# An antibody Fv against an actinomycete GTP cyclohydrolase

The surface that this Fv covers on GTP cyclohydrolase from Actinomycetes consists of a helical stretch, the β-strand that follows it, part of another strand, and short loops. The target sequence may represent just one domain of the enzyme.

Target: MFLLLLHYDDGVLGELDALIPEHYAYVDRHMEAGTFLLTARRDPRVGGVILADGTDRARIEEITAEDPFLRTGRVRYEIIAIEPTRSALAGITV

Starting Fv: VH: EVQLVESGGGLVQPGGSLRLSCAASGFPVSINFIHWVRQAPGKGLEWVASIIPSLDSFSYADSVKGRFTISADTSKNTAYLQMNSLRAEDTAVYYCARAATVIDSDDDDDGGGLYWGQGTLVTVSS VL: DIQMTQSPSSLSASVGDRVTITCRASQSDSIYLAWYQQKPGKAPKLLIYSDDNLASGVPSRFSGSRSGTDFTLTISSLQPEDFATYYCQQLGPDLTFGQGTKVEIK

The two are predicted to dock like this:
């Protein structure tokens, strides 16, 4: 399982807002596939968080590279491998 | 380690064509920004073109639109710049450069800063 | 699009001098800036990323800072190997470079 952190450069929010329909289509596609289990934005809006199922880091890198937000050149992903220990959420195997 | 090796530069007449290659190692071309940046003799740095192959996304400087085409072959981990209808003002050293899309907690990935190849010289002269 | 105005275009300095180079962005919003060093006949080398972070292997005499849309590269004590041209660059899909600052021996 992976925790994906999106990092936004300062001043990019206007560009991101224009891309939101494409970004949500991308997110929904991977949620329907069962790869993205949870998405959230940070408050204040300096980035986002995605909980991703899987064990193959290279495959997760390919999936993150599909995000239309990357076209701005002002968004980057951080990928953290995690092993769940407890969950109140359905669909998470511990 | 990240490496970029440009090739395909040379002497070409005005109106001619040339294809530059940027062979990458240490990272996948498919998921990163690859840029071409040129520098005319004694001049500053000028952005030429960019690609992020995973998004099929391309951009070009106005000075080269319609004449230059950026592409990538992800199976060879190589980006290309096809230069057509070359002009004397296209004479420059052409660099390829990588900007990372995934940051690492290690210090090797520098927050979207560019890693540069050695450059390849293109001379457009009669 | 974002314009980067770099100053000065050239300067003369002696070994041991404190050198300051400035880039001004045309937008009022904060942006991420990188700084590059280029020696004659060589590719540019990354010095500073994300305004003030030193790239791997860069000496601590180099520092970056920002105030609003003004970005500054400082060399605290100039060394002989620091005579070069310096470029600022705004991050984005379309790269924007400053015009360059040539640092020459006095």
């Amino acid at each position: 399982m992976f925790l994906l952190l999106l990092h936004y450069d300062d001043g990019v929010l206007g560009e991101l807002d224009a891309l939101i329909p494409e970004h949500y289509a991308y997110v929904d596609r991977h949620m329907e596939a069962g790869t993205f289990l949870l998405t959230a934005r940070r408050d204040p809006r300096v980035g986002g968080v995605i909980l991703a199922d899987g064990t193959d880091r290279a495959r997760i890198e390919e999936i993150t590279a599909e995000d239309p937000f990357l076209r701005t050149g002002r968004v980057r992903y951080e990928i953290i491998a995690i092993e769940p220990t407890r969950s109140a959420l359905a669909g998470i195997t511990v | 380690e990240v490496q970029l090796v440009e090739s395909g530069g040379g002497l070409v007449q005005p109106g001619g064509s040339l294809r530059l290659s940027c062979a990458a190692s240490g990272f996948p071309v498919s998921i990163n920004f690859i840029h071409w940046v040129r520098q005319a003799p004694g001049k500053g740095l000028e952005w030429v073109a960019s690609i992020i192959p995973s998004l099929d996304s391309f951009s070009y400087a106005d000075s080269v639109k319609g004449r230059f085409t950026i592409s990538a072959d992800t199976s060879k981990n190589t980006a290309y710049l096809q230069m057509n209808s070359l002009r004397a003002e296209d004479t420059a050293v052409y660099y390829c450069a990588r900007a990372a899309t995934v940051i690492d907690s290690d210090d090797d990935d520098d927050g979207g800063g560019l890693y540069w190849g050695q450059g390849t010289l293109v001379t457009v002269s009669s | 699009d974002i314009q980067m105005t770099q100053s000065p275009s050239s300067l003369s300095a002696s070994v041991g001098d404190r050198v300051t180079i400035t880039c001004r962005a045309s937008q009022s919003d904060s942006i991420y800036l990188a700084w590059y060093q280029q020696k004659p006949g060589k590719a540019p080398k990354l010095l500073i990323y994300s305004d003030d972070n030193l790239a791997s292997g860069v000496p601590s005499r180099f520092s970056g800072s920002r105030s609003g849309t003004d970005f500054t590269l400082t060399i605290s004590s100039l060394q002989p190997e620091d005579f070069a041209t310096y470029y600022c660059q705004q991050l984005g899909p379309d790269l924007t470079f400053g015009q360059g600052t040539k640092v020459e021996i006095k």

Every structure here is a computer model, and every effect on binding is predicted from those models rather than measured. Numbering runs sequentially along each chain. Binder residues are marked HC (heavy chain) or LC (light chain), and unmarked residues belong to the target.

At the outset, CDR-H1 and CDR-H2 lie over the helical stretch from Glu61 to Arg71, while CDR-H3 runs alongside the strand from Arg76 to Ile79. The light chain reaches Asp9 and Thr72. Each mutant is built on, and compared with, the best design so far, called the parent.

## 1. HC I103D

Predicted affinity falls sharply with HC I103D. In the parent, HC Ile103 of CDR-H3 rests against His7, Arg76 and Glu78, and its main chain hydrogen-bonds to that of Tyr77. The mutant cannot be placed reliably on the target. Aspartate might pair with Arg76, but it probably pays for lost nonpolar surface and for bringing negative charge near Glu78. The parent is kept.

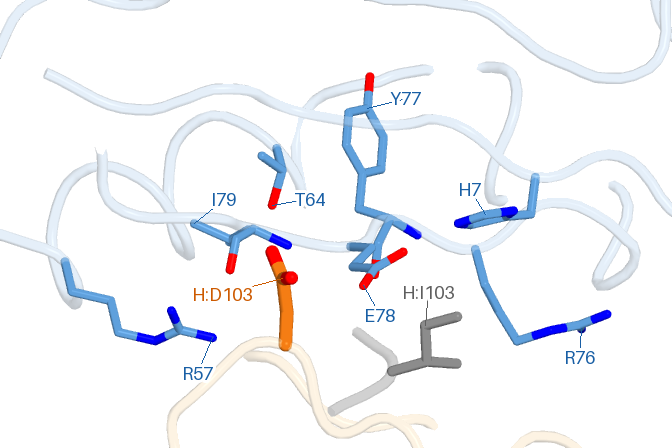
HC I103D overlaid on the parent's pose near His7, Arg76, Tyr77 and Glu78, with the old side chain gray, the new one orange and target residues blue. In every panel, a dashed line is a polar contact in that particular model; the text follows the consensus of the predictions, so the two can differ.

## 2. HC L55V + HC G112S

The pair HC L55V + HC G112S is predicted to be harmful. HC Leu55 of CDR-H2 lies against Glu66, Asp67 and Leu70, whereas HC Gly112 of CDR-H3 only grazes Arg76. No dependable binding geometry emerges for the mutant. Valine may be too short to fill the leucine's place, or serine may restrict the loop. Neither is retained.

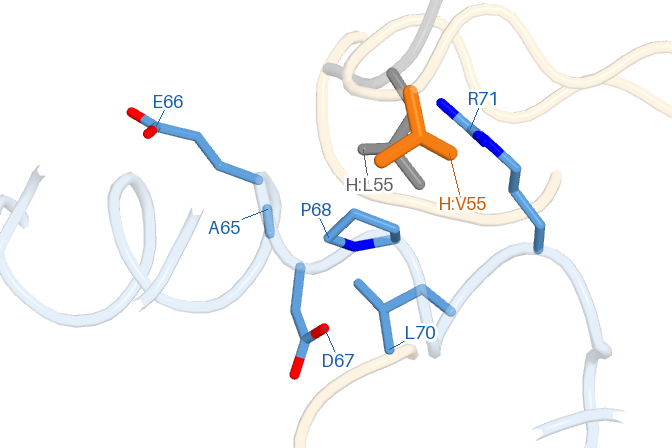
HC L55V with the target's Glu66, Asp67, Leu70 and Arg71.

## 3. HC L55F + HC G112M

With HC L55F + HC G112M, the modelled interaction gets much weaker, and the parent stands. The Fv's position is again uncertain. Both smaller and larger replacements for HC Leu55 have now fared poorly, which suggests a close fit against the helix. However, both mutants also remove HC Gly112, whose flexibility could matter just as much.

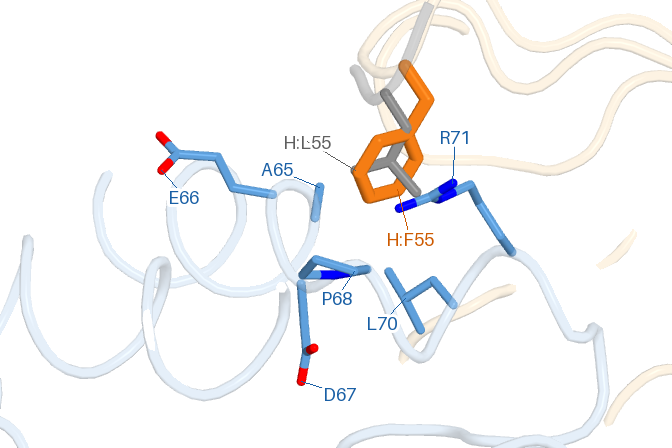
HC L55F beside the target's Glu66, Asp67, Leu70 and Arg71.

## 4. HC A99Q + LC G92S

Predicted affinity rises with HC A99Q + LC G92S. HC Ala99 of CDR-H3 has no consistent contact, but glutamine reaches far enough to hydrogen-bond to the backbone of Gly73, in the loop between helix and strand. In CDR-L3, LC Gly92 brushes Thr72, Gly73 and Arg74, and serine stays in light contact with Thr72 and Arg74. The new hydrogen bond is a plausible cause, although neither substitution is tested alone. This mutant becomes the parent.

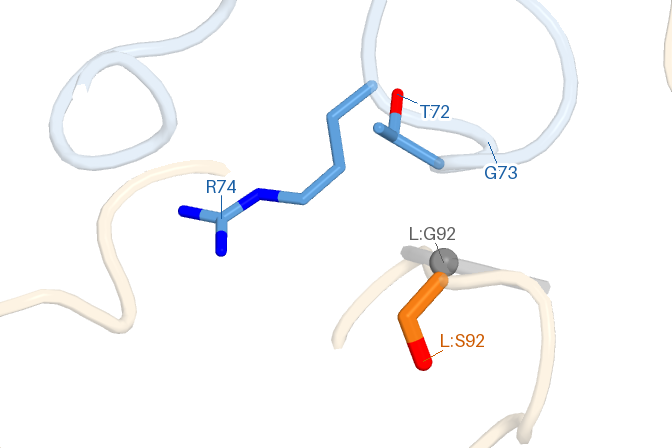
LC G92S next to the target's Thr72, Gly73 and Arg74.

## 5. HC S54A + HC G111W

Combining HC S54A + HC G111W is predicted to be deleterious. HC Ser54 of CDR-H2 touches Ala65 and hydrogen-bonds to its backbone; alanine keeps the contact but has no hydroxyl for the bond. In CDR-H3, HC Gly111 merely skims Arg76, whereas tryptophan leans on His7 and Arg76 and makes a backbone hydrogen bond to the arginine. Either the lost hydroxyl or the added bulk could be responsible. Both substitutions are dropped.

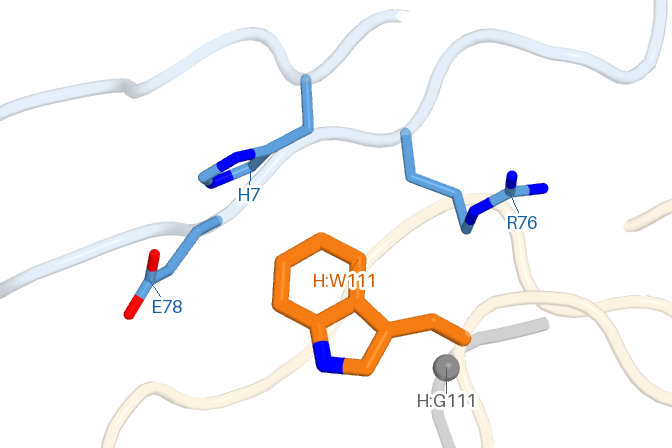
HC G111W with the target's His7, Arg76 and Glu78.

## 6. LC I31K + LC P93G

The double substitution LC I31K + LC P93G is predicted to be roughly neutral. LC Ile31 of CDR-L1 makes no regular contact, while lysine lies against Arg74, bringing two positive charges together. LC Pro93 of CDR-L3 rests on Thr72 and Gly73, and glycine trades this for a main-chain hydrogen bond with Thr72. HC Leu55 also loses a contact with Arg71. Gains and losses may cancel, and the parent is unchanged.

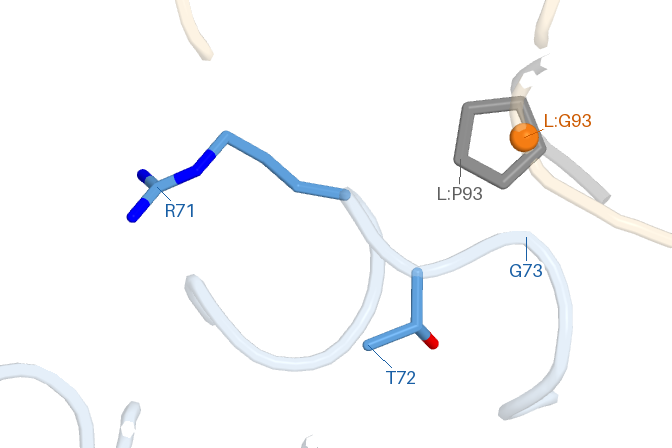
LC P93G beside the target's Arg71, Thr72 and Gly73.

## 7. HC I52F

Predicted affinity is much higher with HC I52F. In the current parent, HC Ile52 of CDR-H2 only just reaches Leu70. Phenylalanine settles against both Ala65 and Leu70, which form a nonpolar patch in the helical stretch. The larger ring probably fills space that isoleucine leaves open, outweighing the loss of a contact between HC Phe33 and Arg71. The mutant takes over as parent.

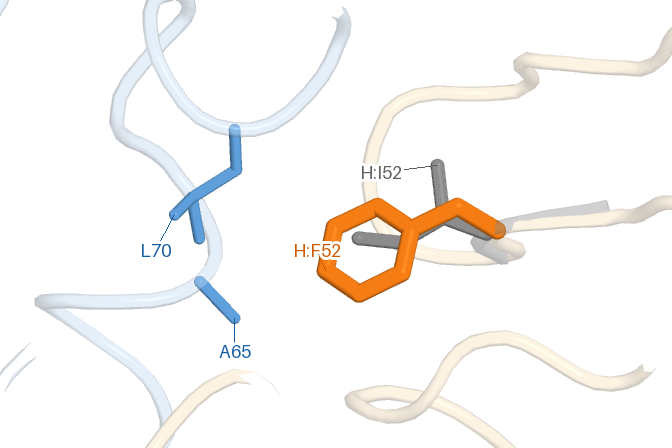
HC I52F with the target's Ala65 and Leu70.

## 8. HC S54Y + LC Y32F

Together, HC S54Y + LC Y32F are predicted to be very harmful. HC Tyr54 touches Ala65 and Glu66 but lacks the serine's hydrogen bond to the Ala65 backbone. In CDR-L1, LC Tyr32 contacts Asp9 and Arg76, whereas phenylalanine contacts Asp9 and Asp10. A bulky ring may fit poorly against the helix, and a ring without a hydroxyl may suit these charged neighbours less well. The parent is retained.

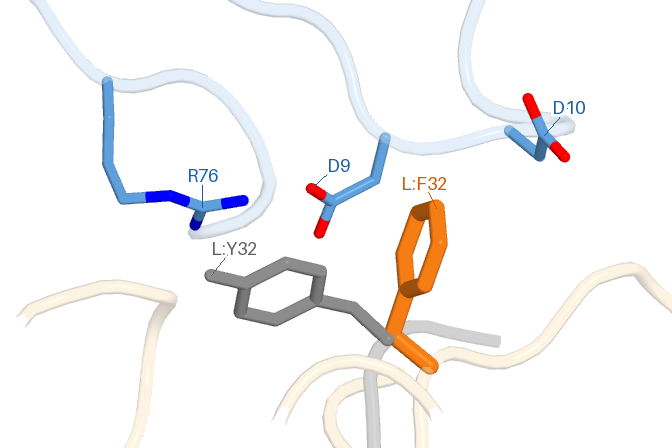
LC Y32F among the target's Asp9, Asp10 and Arg76.

## 9. HC G111W

On its own, HC G111W makes the modelled interaction weaker. Tryptophan again meets His7 and Arg76 and forms the backbone hydrogen bond to Arg76, and LC Ser30 gains a backbone hydrogen bond to Arg74. These added contacts do not explain the decline; perhaps the loop needs glycine's conformational freedom. The substitution is discarded, and its effect here means that the result for mutant 5 cannot simply be blamed on HC S54A.

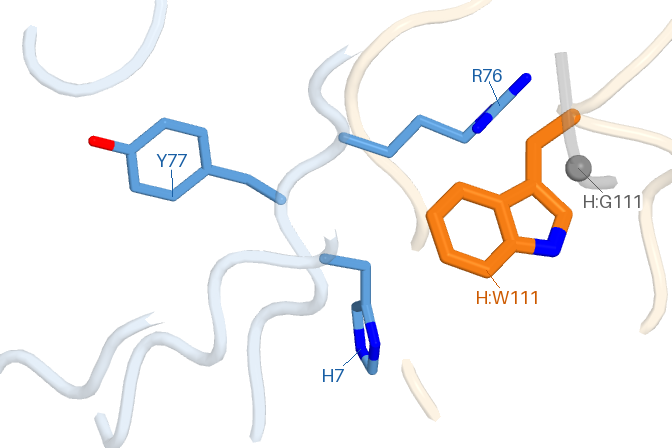
HC G111W near the target's His7, Arg76 and Tyr77.

## 10. HC T101S

HC T101S lowers predicted affinity steeply. HC Thr101 of CDR-H3 touches Leu70 and pairs its main chain with Tyr77, linking the helical and strand portions of the site. Serine maintains neither interaction. HC Phe52 also comes away from Ala65 and Leu70, and HC Ser54 no longer rests on Ala65. Threonine's methyl group and its β-branching, which favors an extended backbone, probably help seat the whole Fv. Threonine stays.

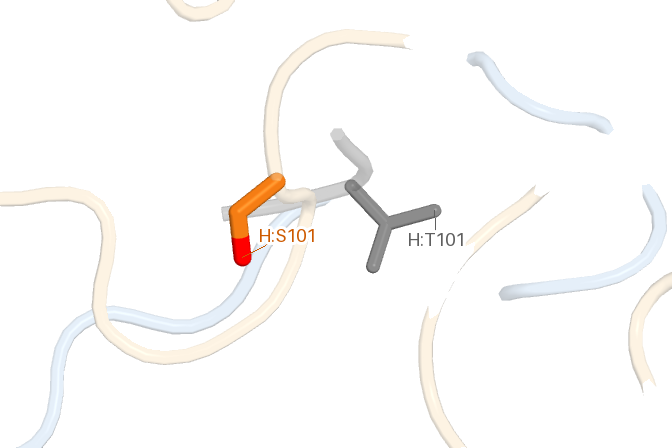
HC T101S with the parent laid onto the mutant's pose, where no target residue is close enough to be drawn.

## 11. HC S54T + LC Y32F

Predicted affinity is lower for HC S54T + LC Y32F. HC Thr54 touches Ala65 and Glu66 but, despite its hydroxyl, does not reproduce the serine's hydrogen bond. LC Phe32 keeps Asp9 and loses Arg76. Elsewhere, HC Phe33 regains Arg71, and LC Ser30 hydrogen-bonds with Gly11 and Arg74. The decline is smaller than in mutant 8, which shares LC Y32F, so threonine seems less disruptive than tyrosine at HC position 54. Neither substitution goes forward.

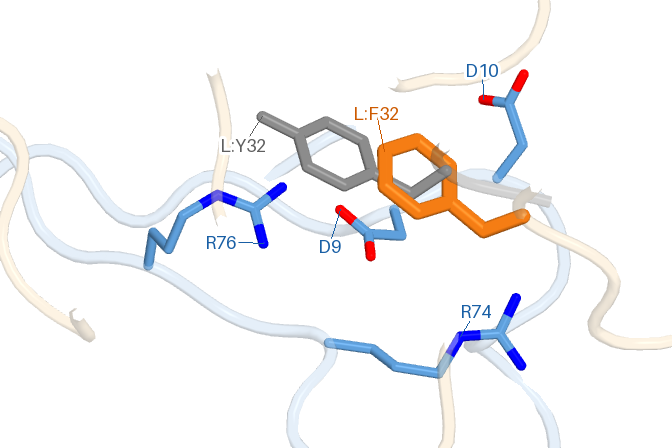
LC Y32F with the target's Asp9, Asp10, Arg74 and Arg76.

## 12. HC F33W

The substitution HC F33W is predicted to be strongly deleterious and is not kept. HC Phe33 of CDR-H1 sits against Gly73. Tryptophan preserves that contact, adds Arg71 and hydrogen-bonds to the Leu70 backbone, while HC Ser54 loses its packing against Ala65. The local gains give little hint of the outcome. One possibility is that the larger indole ring pushes neighbouring CDR-H2 out of its best fit.

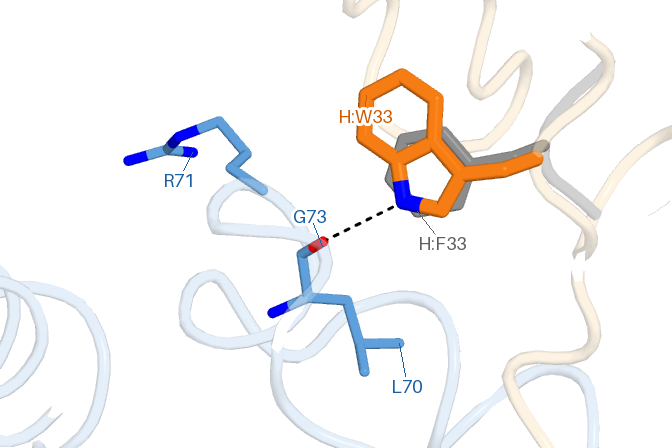
HC F33W beside the target's Leu70, Arg71 and Gly73.

## 13. HC I103P + HC G111F

The modelled interaction becomes far weaker with HC I103P + HC G111F. The mutant has no reliable placement on the target. Proline lacks an amide hydrogen and constrains the backbone, so it could disrupt the pairing of HC Ile103 with Tyr77. Phenylalanine adds bulk at HC Gly111, as tryptophan does in mutant 9. Both may contribute, and the parent remains.

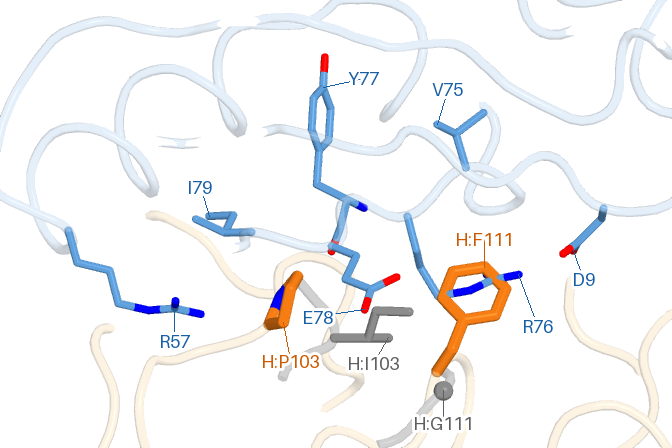
HC I103P + HC G111F overlaid on the parent's pose near Asp9, Arg76, Tyr77 and Glu78.

## 14. HC F52Q + LC S92K

A large fall in predicted affinity follows HC F52Q + LC S92K. Polar HC Gln52 gives up Leu70 and scarcely reaches Ala65, while LC Lys92 presses its positive charge close to Arg74. HC Ser54 loses its hydrogen bond and HC Ser57 its contact with Arg71, although LC Ser30 gains a backbone bond to Arg74. Uncovering the nonpolar patch is a likely cost, in keeping with mutant 7, and charge repulsion may add to it. The pair is set aside.

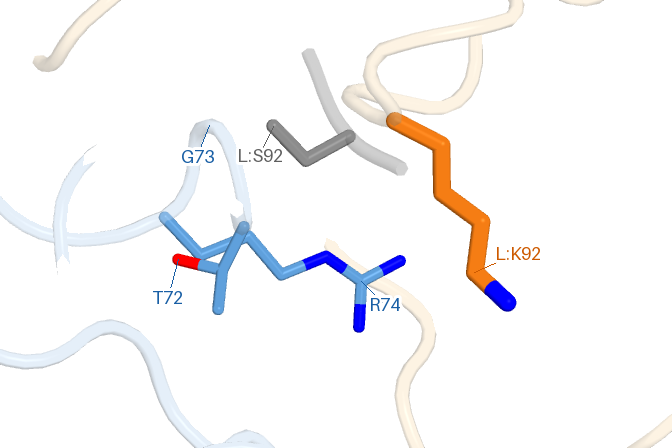
LC S92K next to the target's Thr72, Gly73 and Arg74.

## 15. HC S57Y

HC S57Y is predicted to be harmful, leaving the parent in place. At this CDR-H2 position, serine and tyrosine both contact Arg71. HC Phe33 picks up Arg71 and LC Ser30 forms a backbone hydrogen bond to Arg74, but HC Ser54 no longer packs against Ala65. The ring may shift the loop along the helix, though the contacts offer no firm explanation.

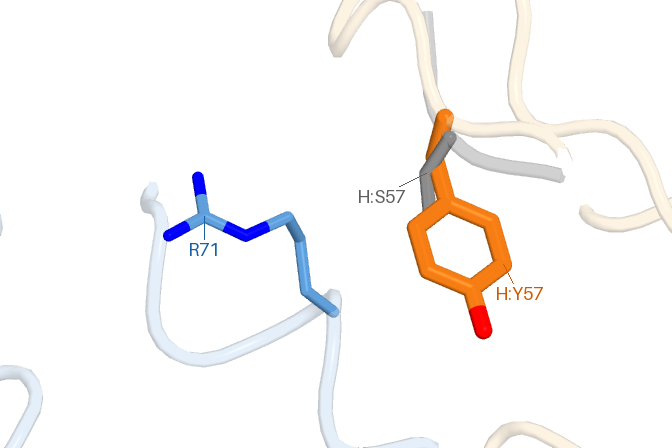
HC S57Y with the target's Arg71.

## 16. HC A100K

Predicted affinity is essentially unchanged by HC A100K. Alanine and lysine at this CDR-H3 position both make only glancing contact with Arg76. The lysine probably points its charge away from the interface. Being harmless in the model but no more helpful, it is not adopted.

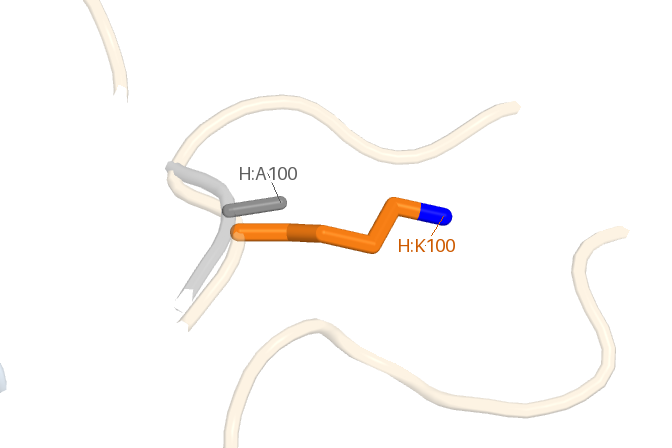
HC A100K, with no target residue near enough to be drawn.

## The best design and what the target favors

The best design is mutant 7, which carries HC I52F + HC A99Q + LC G92S. Its predicted affinity is far higher than that of the starting Fv, and its interface is modelled with confidence.

Final Fv: VH: EVQLVESGGGLVQPGGSLRLSCAASGFPVSINFIHWVRQAPGKGLEWVASIFPSLDSFSYADSVKGRFTISADTSKNTAYLQMNSLRAEDTAVYYCARQATVIDSDDDDDGGGLYWGQGTLVTVSS VL: DIQMTQSPSSLSASVGDRVTITCRASQSDSIYLAWYQQKPGKAPKLLIYSDDNLASGVPSRFSGSRSGTDFTLTISSLQPEDFATYYCQQLSPDLTFGQGTKVEIK

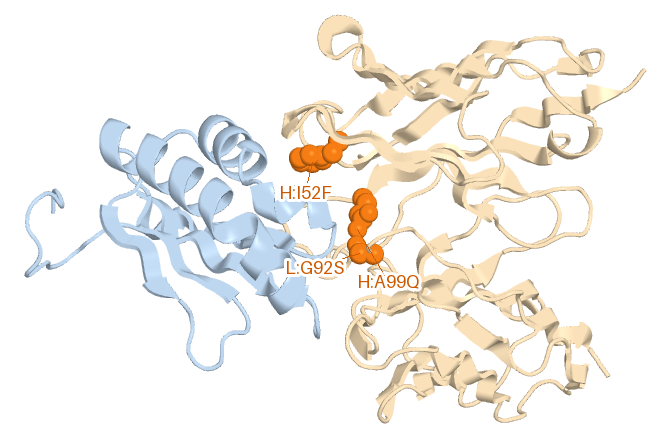
The whole final complex, with the target pale blue, the binder pale orange and the side chains that differ from the start shown as orange spheres.

On the helical stretch, the predictions favor nonpolar cover for Ala65 and Leu70, best supplied by phenylalanine at HC position 52. Around it, HC Ile31 meets Glu61 and Ala65, HC Leu55 meets Glu66, Leu70 and Arg71, and HC Phe33 covers Gly73. Small serines suit HC positions 54 and 57, the former hydrogen-bonding to the Ala65 backbone, although position 54 is only varied in pairs.

Along the strand, the predictions favor β-branched residues. HC Thr101 and HC Ile103 pair their main chains with Tyr77 while their side chains pack against the target, and HC Val102 touches Ile79. LC Tyr32 is worth keeping beside Asp9 and Arg76, on the evidence of paired substitutions. HC Gln99 and LC Ser92 are predicted to help as a pair, though the glutamine's hydrogen bond is not among the final model's main contacts.

The predictions argue against aspartate or proline at HC position 103, serine at HC position 101, and larger rings at HC positions 33, 57 and 111. Neither mutant that puts lysine beside Arg74 brings a gain. Extra contacts alone are a poor guide: the clearest predicted benefit comes from covering the nonpolar patch while preserving the backbone pairing with the strand.